A binder for this site on a Paenibacillaceae gamma-glutamylcyclotransferase faced a problem of mixed chemistry. Aromatic and aliphatic side chains, which favor burial, lay among charged groups and exposed backbone, which need polar partners once water is displaced. All structures and binding effects described here were computed, and experiments might show something different.

The target sequence was: MYGESGRHTIRVFVYGTLLPGMPNRHIIEPYVRAMQPGRVRGRLLDAGSYPALVLEPAIGLRFVRGNWTDIDADGLPVLDELEEFYGIEEKNDYERVWIRDADEPNHEGWVYVWPTARGYPEAAGDWWPDAASNSRNRS

The starting minibinder, of 68 residues, was: SIEVTEEELKRHGLYHNGEPPEDGDILRAIFQEKEDGERAYYLYEFKVEKNEETGTYKLTLLSKEKLR

Predicted structure:
């Protein structure tokens, strides 16, 4: 590739409100080109209406399920805005980093994470749609 | 090439899986660069050489590709 074309895609691990059927999915839907399930090592935190992933060192035994999602590069600014990532070394909410699938080492790409847990509790499980559904059912 | 500490790698989002890179790894970063008042997004790939004596990392640019 000689750096040409607006058909560049990036691969993003989606594990929260951007999953199919979740509240913010419609924001990225126009840019989605492919998806496949996967999981990563990390802790899934429950911030109420949305989750956050905190990555776990290689010795960690916690996993988070999600979708490896191929997104048209034109969607990258849309994702950054949603996650409040303004750039490397900026004051950000989520950080955009590179990660590998826990089981399939050739599956790798970008993910938005928190550097720390910020005192939030862990979600009730490893799949945000289930954890979020249980929380809403209690009201 | 540039030489960076582990802390600098973490600040620049150049960690893989929340861990420092290994010698010989390829690191990737997407940087936003201003071009005529708009943001361009570039994918950078670096070759990593770990200096065990100093605990630092030498990053050599392998490629820079405009994404949008």
């Amino acid at each position: 590739m000689y750096g040409e074309s607006g058909r560049h895609t990036i691969r993003v691990f989606v594990y929260g409100t951007l999953l199919p059927g979740m509240p913010n999915r419609h924001i990225i839907e126009p840019y989605v080109r492919a998806m496949q399930p996967g999981r990563v090592r990390g802790r899934l935190l429950d911030a109420g209406s949305y989750p956050a992933l905190v990555l776990e060192p290689a010795i960690g035994l916690r996993f988070v399920r999600g979708n490896w999602t191929d997104i048209d590069a034109d969607g990258l600014p849309v994702l950054d805005e949603l996650e409040e990532f303004y750039g490397i070394e900026e004051k950000n909410d989520y950080e955009r980093v590179w990660i590998r699938d826990a089981d399939e080492p050739n599956h790798e790409g970008w993910v938005y994470v928190w550097p720390t847990a910020r005192g939030y509790p862990e979600a009730a499980g490893d799949w945000w749609p289930d954890a979020a559904s249980n929380s809403r059912n209690r009201s | 090439s540039i030489e960076v500490t582990e802390e600098e790698l973490k600040r620049h989002g150049l960690y893989h899986n929340g861990e420092p890179p290994e010698d010989g790894d390829i690191l990737r970063a997407i940087f936003q660069e201003k071009e005529d008042g708009e943001r361009a997004y570039y994918l950078y790939e670096f070759k990593v050489e770990k200096n065990e004596e100093t605990g630092t990392y030498k990053l050599t640019l392998l490629s820079k590709e405009k994404l949008r």

In the starting model, the binder's first helix lay against the target's Ile88 and Glu89, and the following loop ran past Trp98, Arg100 and Pro57. The binder's strands covered the target's Leu76, Pro77 and Trp110 and reached His8 and Asp74. Each mutant was made from the running best and compared with it, and all substitutions refer to the binder.

The first mutant, G13H/E19L, changed the loop. Gly13 had only grazed the target's Arg96 and Val97, while Glu19 had rested on its Pro57 and hydrogen-bonded to the Ala58 backbone. The pair was predicted to be strongly beneficial and became the running best. His13 hydrogen-bonded to the target's Glu95 and lay against Pro115, and Leu19 retained the proline contact. Placing a polar side chain where there had been none plausibly outweighed the loss of hydrogen bonds from binder positions 19 and 32, although neither substitution was tested alone.

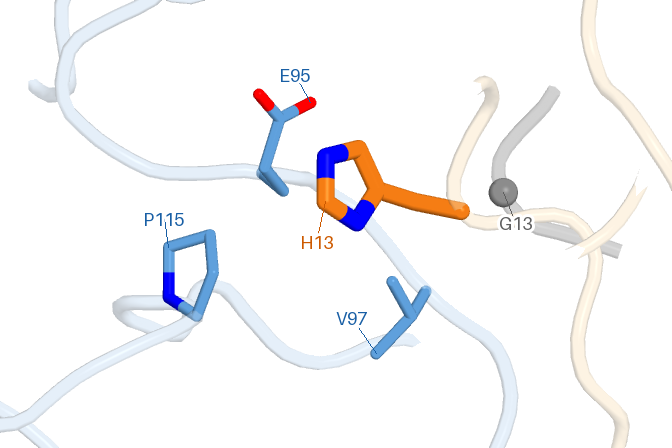
G13H beside the target's Glu95, Val97 and Pro115, with the old residue in gray, the new in orange and target residues in blue. Only one of the repeated predictions is pictured each time, with dashes for its possible hydrogen bonds; a bond that most other predictions lack is treated as absent in the text.

In N17E/R28K, the replaced Asn17 had hydrogen-bonded to the backbone of the target's Trp98 and Arg100, and Arg28, on the second strand, had lain against Trp98 and Trp110. Predicted affinity was much lower. Glu17 formed a salt bridge with Arg100 but lost the backbone bonds, while Lys28 still met both tryptophans. An exposed ion pair may have been poor compensation for bonds that positioned the loop.

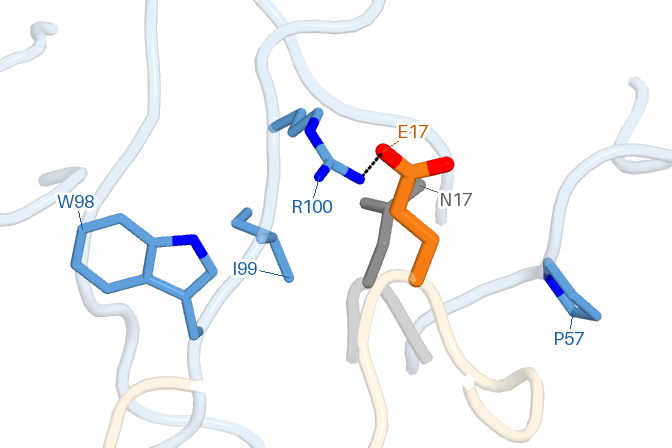
N17E with the target's Trp98, Ile99 and Arg100.

L19M/I30V altered the leucine on the target's Pro57 and a second-strand isoleucine that had touched its Leu76, Arg96 and Trp110. This mutant ranked far worse. It could not be placed reliably on the target, so its contacts were unknown. Valine, one carbon shorter, may have underfilled a largely hydrophobic patch.

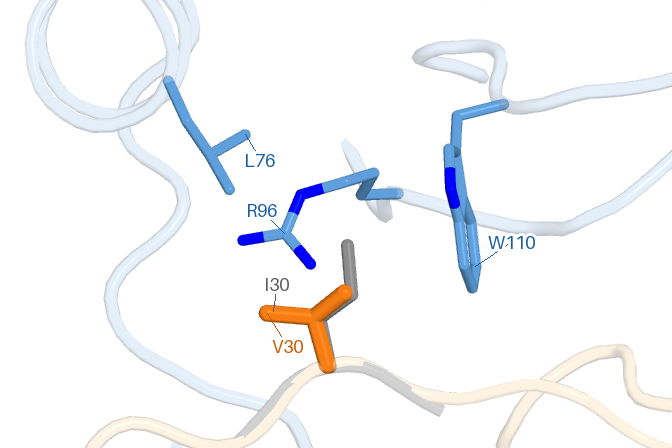
I30V, laid onto the earlier design's pose, with the target's Leu76, Arg96 and Trp110.

Before L43F/L67N, Leu43 on the third strand had scarcely reached the target's Trp110, and Leu67 on the fourth had rested against His8. The substitutions were predicted to be strongly deleterious. Phe43 met the target's Ile10, and Asn67 hydrogen-bonded to the Ala73 backbone in place of the His8 contact. The binder's helix and loop also lost packing against Glu89, Pro115 and Pro57, suggesting a shift that new contacts did not repay.

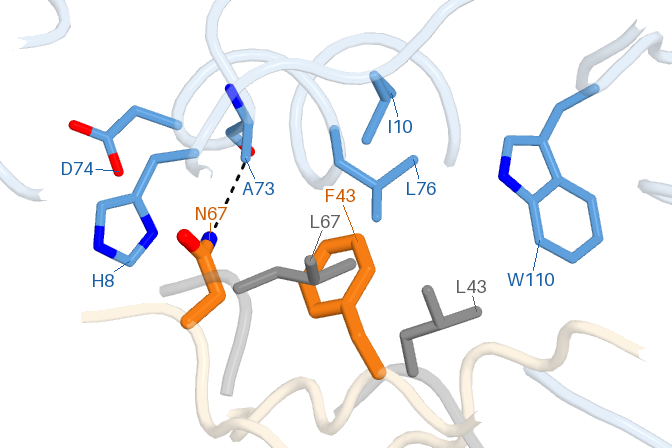
L43F and L67N among the target's His8, Ile10, Ala73 and Trp110.

H13K/R28Y replaced the histidine bonded to the target's Glu95 and the arginine against its two tryptophans. It ranked worse. Lys13 made a salt bridge with Glu95 but gave up Pro115, and Tyr28 still touched both indole rings. Lysine's flexibility, or the loss of a cation beside those rings, could have been responsible.

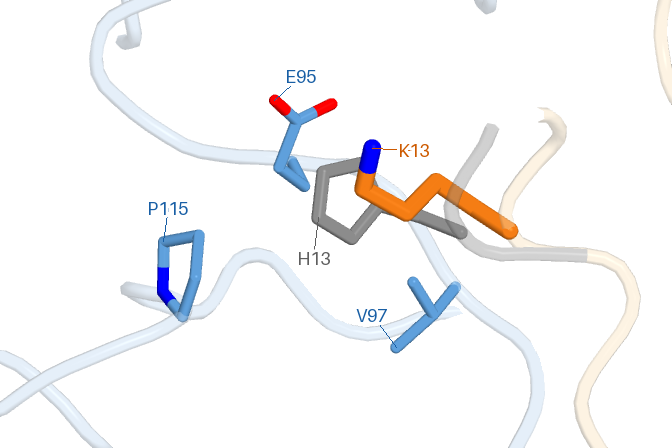
H13K with the target's Glu95, Val97 and Pro115.

L19W/L43F enlarged two leucines, one on the target's Pro57 and one at the margin of Trp110. The mutant had lower predicted affinity. Phe43 reached the target's Tyr2, Trp98 and Trp110, but Trp19 found no stable partner, and hydrogen bonds from His13 to Glu95 and from Asn17 to Trp98 disappeared. The added bulk apparently unsettled the loop.

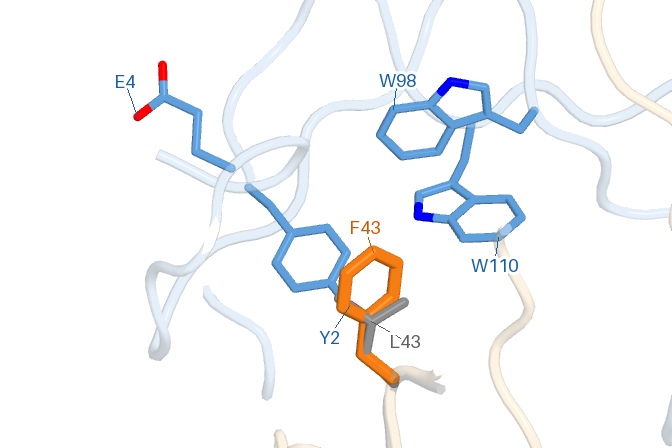
L43F with the target's Tyr2, Trp98 and Trp110.

F31L/L67A shrank the side chains that had touched the target's Ile88 and His8, respectively, and was predicted to be highly deleterious. Leu31 still met Ile88, whereas Ala67 hardly reached His8. New hydrogen bonds formed to the target's Asp80 and Arg96, but the one to Glu95 was lost. That loss and the reduced nonpolar surface probably outweighed the gains.

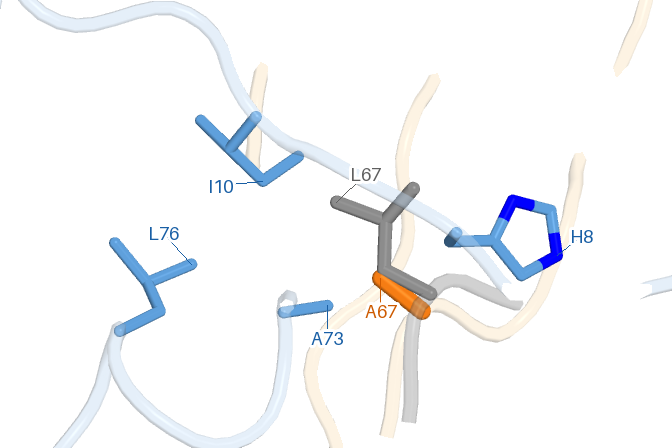
L67A with the target's His8, Ile10, Ala73 and Leu76.

H13N/L19E exchanged the loop residues contacting the target's Glu95, Pro115 and Pro57. The effect was predicted to be neutral, and the running best was retained. Asn13 kept a hydrogen bond to Glu95 and added one to the Arg96 backbone, while Glu19 recovered its bond to Ala58. Because position 19 had reverted with little net cost, a compact polar residue at 13 seemed the likelier source of the first mutant's gain.

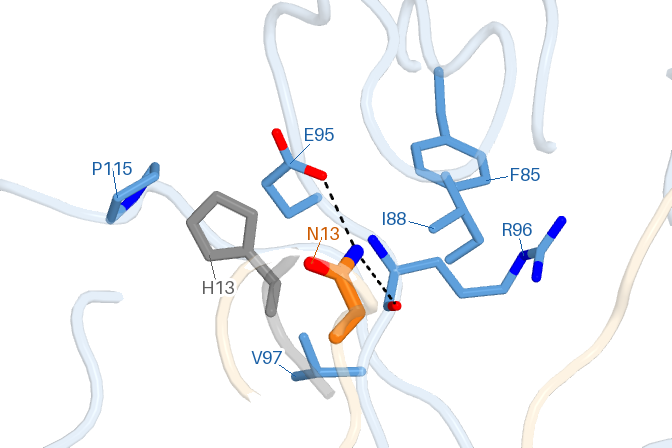
H13N with the target's Ile88, Glu95, Arg96 and Val97.

N17F/L67I replaced the asparagine bonded to the target's backbone and the leucine against its His8. Predicted affinity fell sharply. Ile67 preserved the His8 contact, but Phe17 left the Trp98 to Arg100 segment for Pro115. A phenyl ring cannot supply the amide's hydrogen bonds, and the loop presumably rearranged without them.

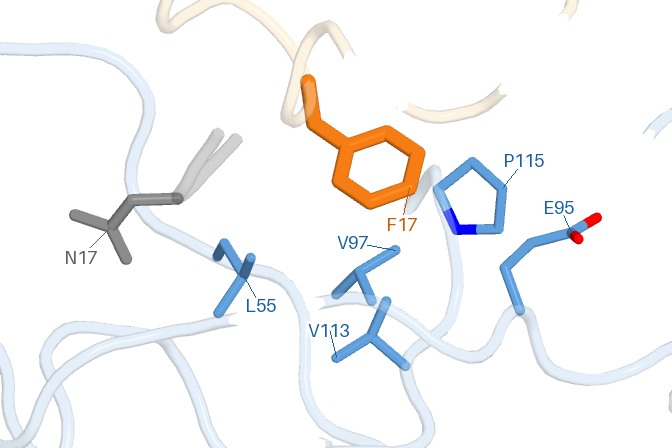
N17F, with the old binder laid onto the new pose, near the target's Glu95, Val97 and Pro115.

N17A/L19E truncated the same asparagine and changed the leucine on the target's Pro57. It ranked far below the running best. Glu19 again bonded to the target's Ala58, but Ala17 only brushed Trp98 and its surroundings. Since L19E had been tolerated alongside H13N, the loss of Asn17's backbone bonds was the more probable cause.

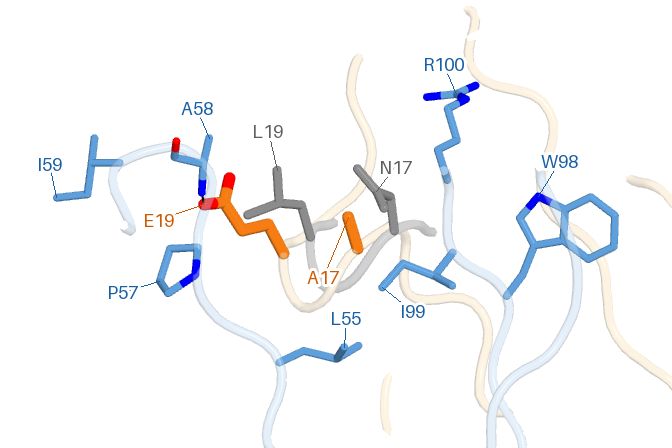
N17A and L19E with the target's Pro57, Ala58, Trp98 and Arg100.

A29I/L43D concerned two peripheral strand residues, both faintly touching the target's Trp110, with Ala29 also near Ile88. The pair was predicted to be deleterious. Ile29 gained no real contact and Asp43 held none, while the binder regained a hydrogen bond to the target's Asp80 and lost that to Glu95. A carboxylate may have been ill suited to this nonpolar neighborhood.

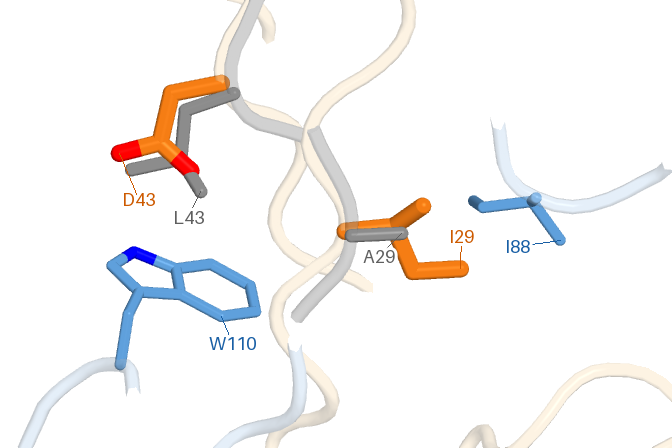
A29I and L43D with the target's Ile88 and Trp110.

R28L/R68E removed two arginines. Arg28 had lain against the target's tryptophans, and the terminal Arg68 had touched Ala73 and Pro77 and formed a salt bridge with Asp74. The mutant ranked much worse, and its binding geometry was too uncertain to interpret. Repulsion between Glu68 and Asp74 was one plausible cause, and the lost cation beside the indoles another.

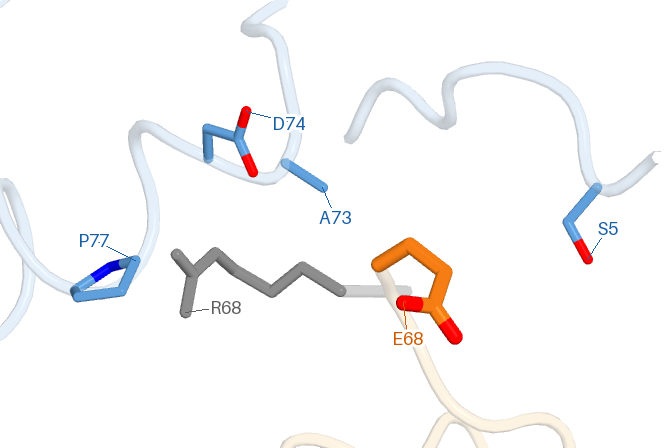
R68E, laid onto the earlier design's pose, with the target's Ala73, Asp74 and Pro77.

In H12M/H16N, the helical His12 had rested on the target's Ile88 and Glu89, and the loop's His16 had touched Trp98 and hydrogen-bonded to Arg100. Predicted affinity was essentially unchanged, and the mutant was not carried forward. Both new side chains made only faint contact, but the binder's Arg11 reached Glu89 and His13 traded Pro115 for Ile88 and Val97. These neighbors may have compensated.

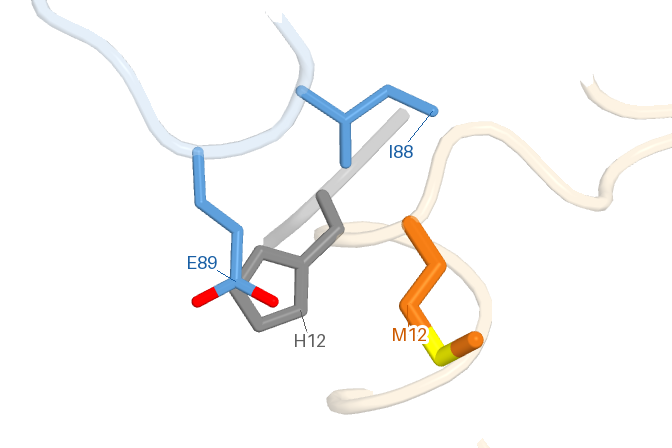
H12M with the target's Ile88 and Glu89.

Y15P/K66L replaced a loop tyrosine that had skimmed the target's Trp98 and a fourth-strand lysine with a backbone hydrogen bond to His8. It ranked worse. Pro15 remained marginal, and Leu66 no longer made the bond. This loss, or proline's restriction of the loop, may have outweighed new contacts with the target's Ala58 and Asp80.

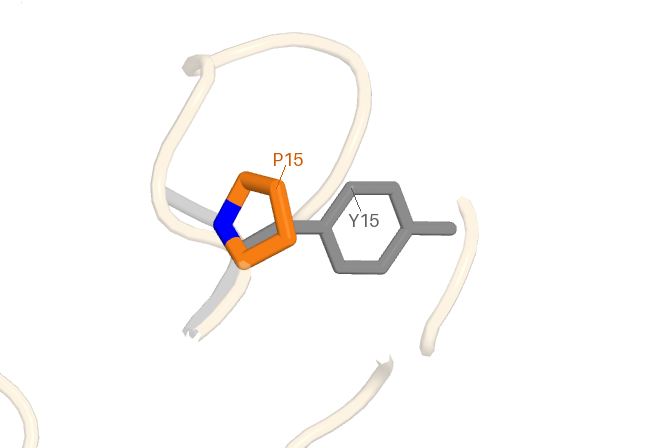
Y15P, with no target residue close enough to be drawn.

I30V/E65Q shortened the isoleucine against the target's Leu76, Arg96 and Trp110 and neutralized a fourth-strand glutamate hydrogen-bonded to His8. Predicted affinity was far lower, and no dependable complex emerged. Both mutants carrying I30V had now behaved this way, which implicated the valine without isolating it.

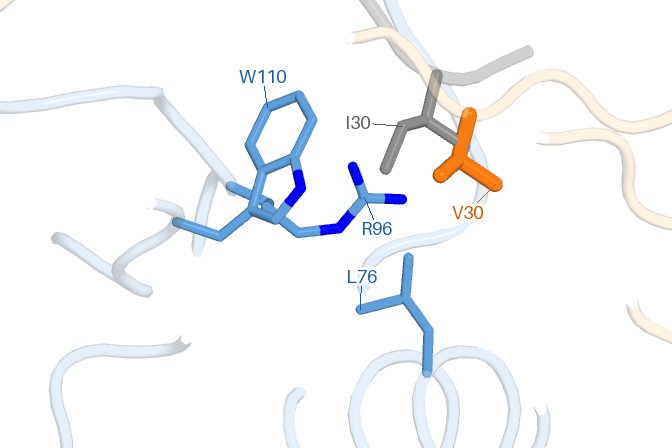
I30V with the target's Leu76, Arg96 and Trp110.

H16N/F31Y changed the histidine beside the target's Trp98 and Arg100 and the phenylalanine on its Ile88. The combination was predicted to be beneficial and became the running best. Tyr31 preserved the Ile88 contact, Asn16 largely withdrew, and His13 moved from the target's Pro115 to Val97. The binder's Arg11 gained a salt bridge with Glu89, which may have contributed, though neither substitution could be credited separately.

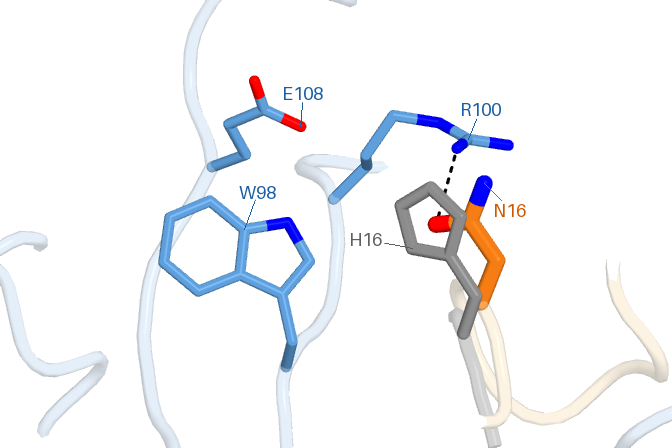
H16N with the target's Trp98, Arg100 and Glu108.

Y15R/E65N replaced the tyrosine at the edge of the target's Trp98 and the glutamate bonded to His8. It ranked better and was carried forward. Neither new residue contacted the target consistently. The binder's Leu43 settled against Trp110, and Asn17 lost its packing against Arg100. These contacts did not readily explain the improvement.

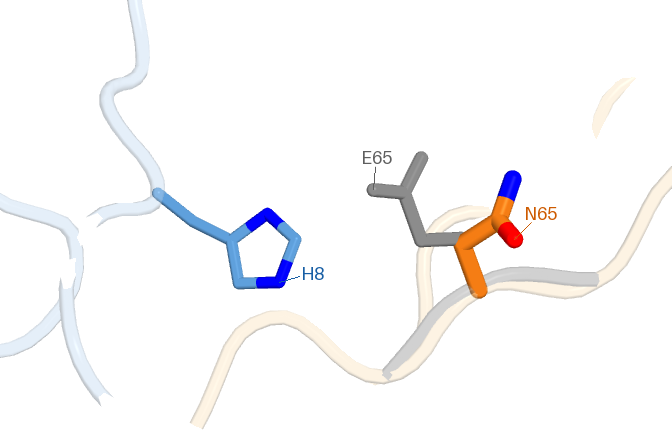
E65N with the target's His8.

The overall best design thus carried G13H/Y15R/H16N/E19L/F31Y/E65N. It ranked far better than the starting design, and its interface was predicted with confidence.

Its sequence was: SIEVTEEELKRHHLRNNGLPPEDGDILRAIYQEKEDGERAYYLYEFKVEKNEETGTYKLTLLSKNKLR

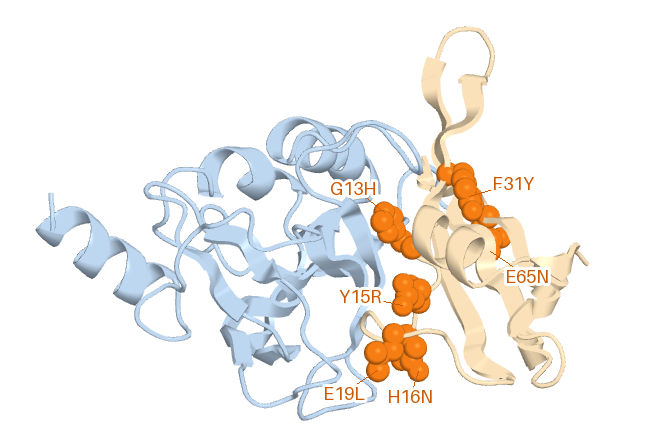
The final complex, with the target in pale blue, the binder in pale orange and side chains differing from the start as orange spheres.

Taken together, the predictions favored a hydrophobic center flanked by well-placed polar groups, although the paired substitutions left individual roles inferred. At the center, they favored the binder's Ile30 against the target's Leu76 and Trp110, Arg28 against Trp98 and Trp110, and an aromatic residue at 31 on Ile88. Leucine suited position 43, and the unvaried Tyr41 covered the target's Leu76 and Pro77. In the loop, they favored histidine or asparagine at 13, donating a hydrogen bond to the target's Glu95, and Asn17 bonded to the Arg100 backbone, while position 19 accepted leucine or glutamate against Pro57. At the edges, the binder's Arg11 and Arg68 complemented the target's Glu89 and Asp74, and Lys66 bonded to His8 through the backbone. Positions 15, 16 and 65 needed no firm target contact.

The predictions disfavored mutants that shortened Ile30, replaced Asn17, Arg28 or Leu67, put bulk or negative charge at 43, or reversed the charge at 68. New salt bridges and aromatic contacts did not raise predicted affinity when they came at the expense of the loop's hydrogen bonds.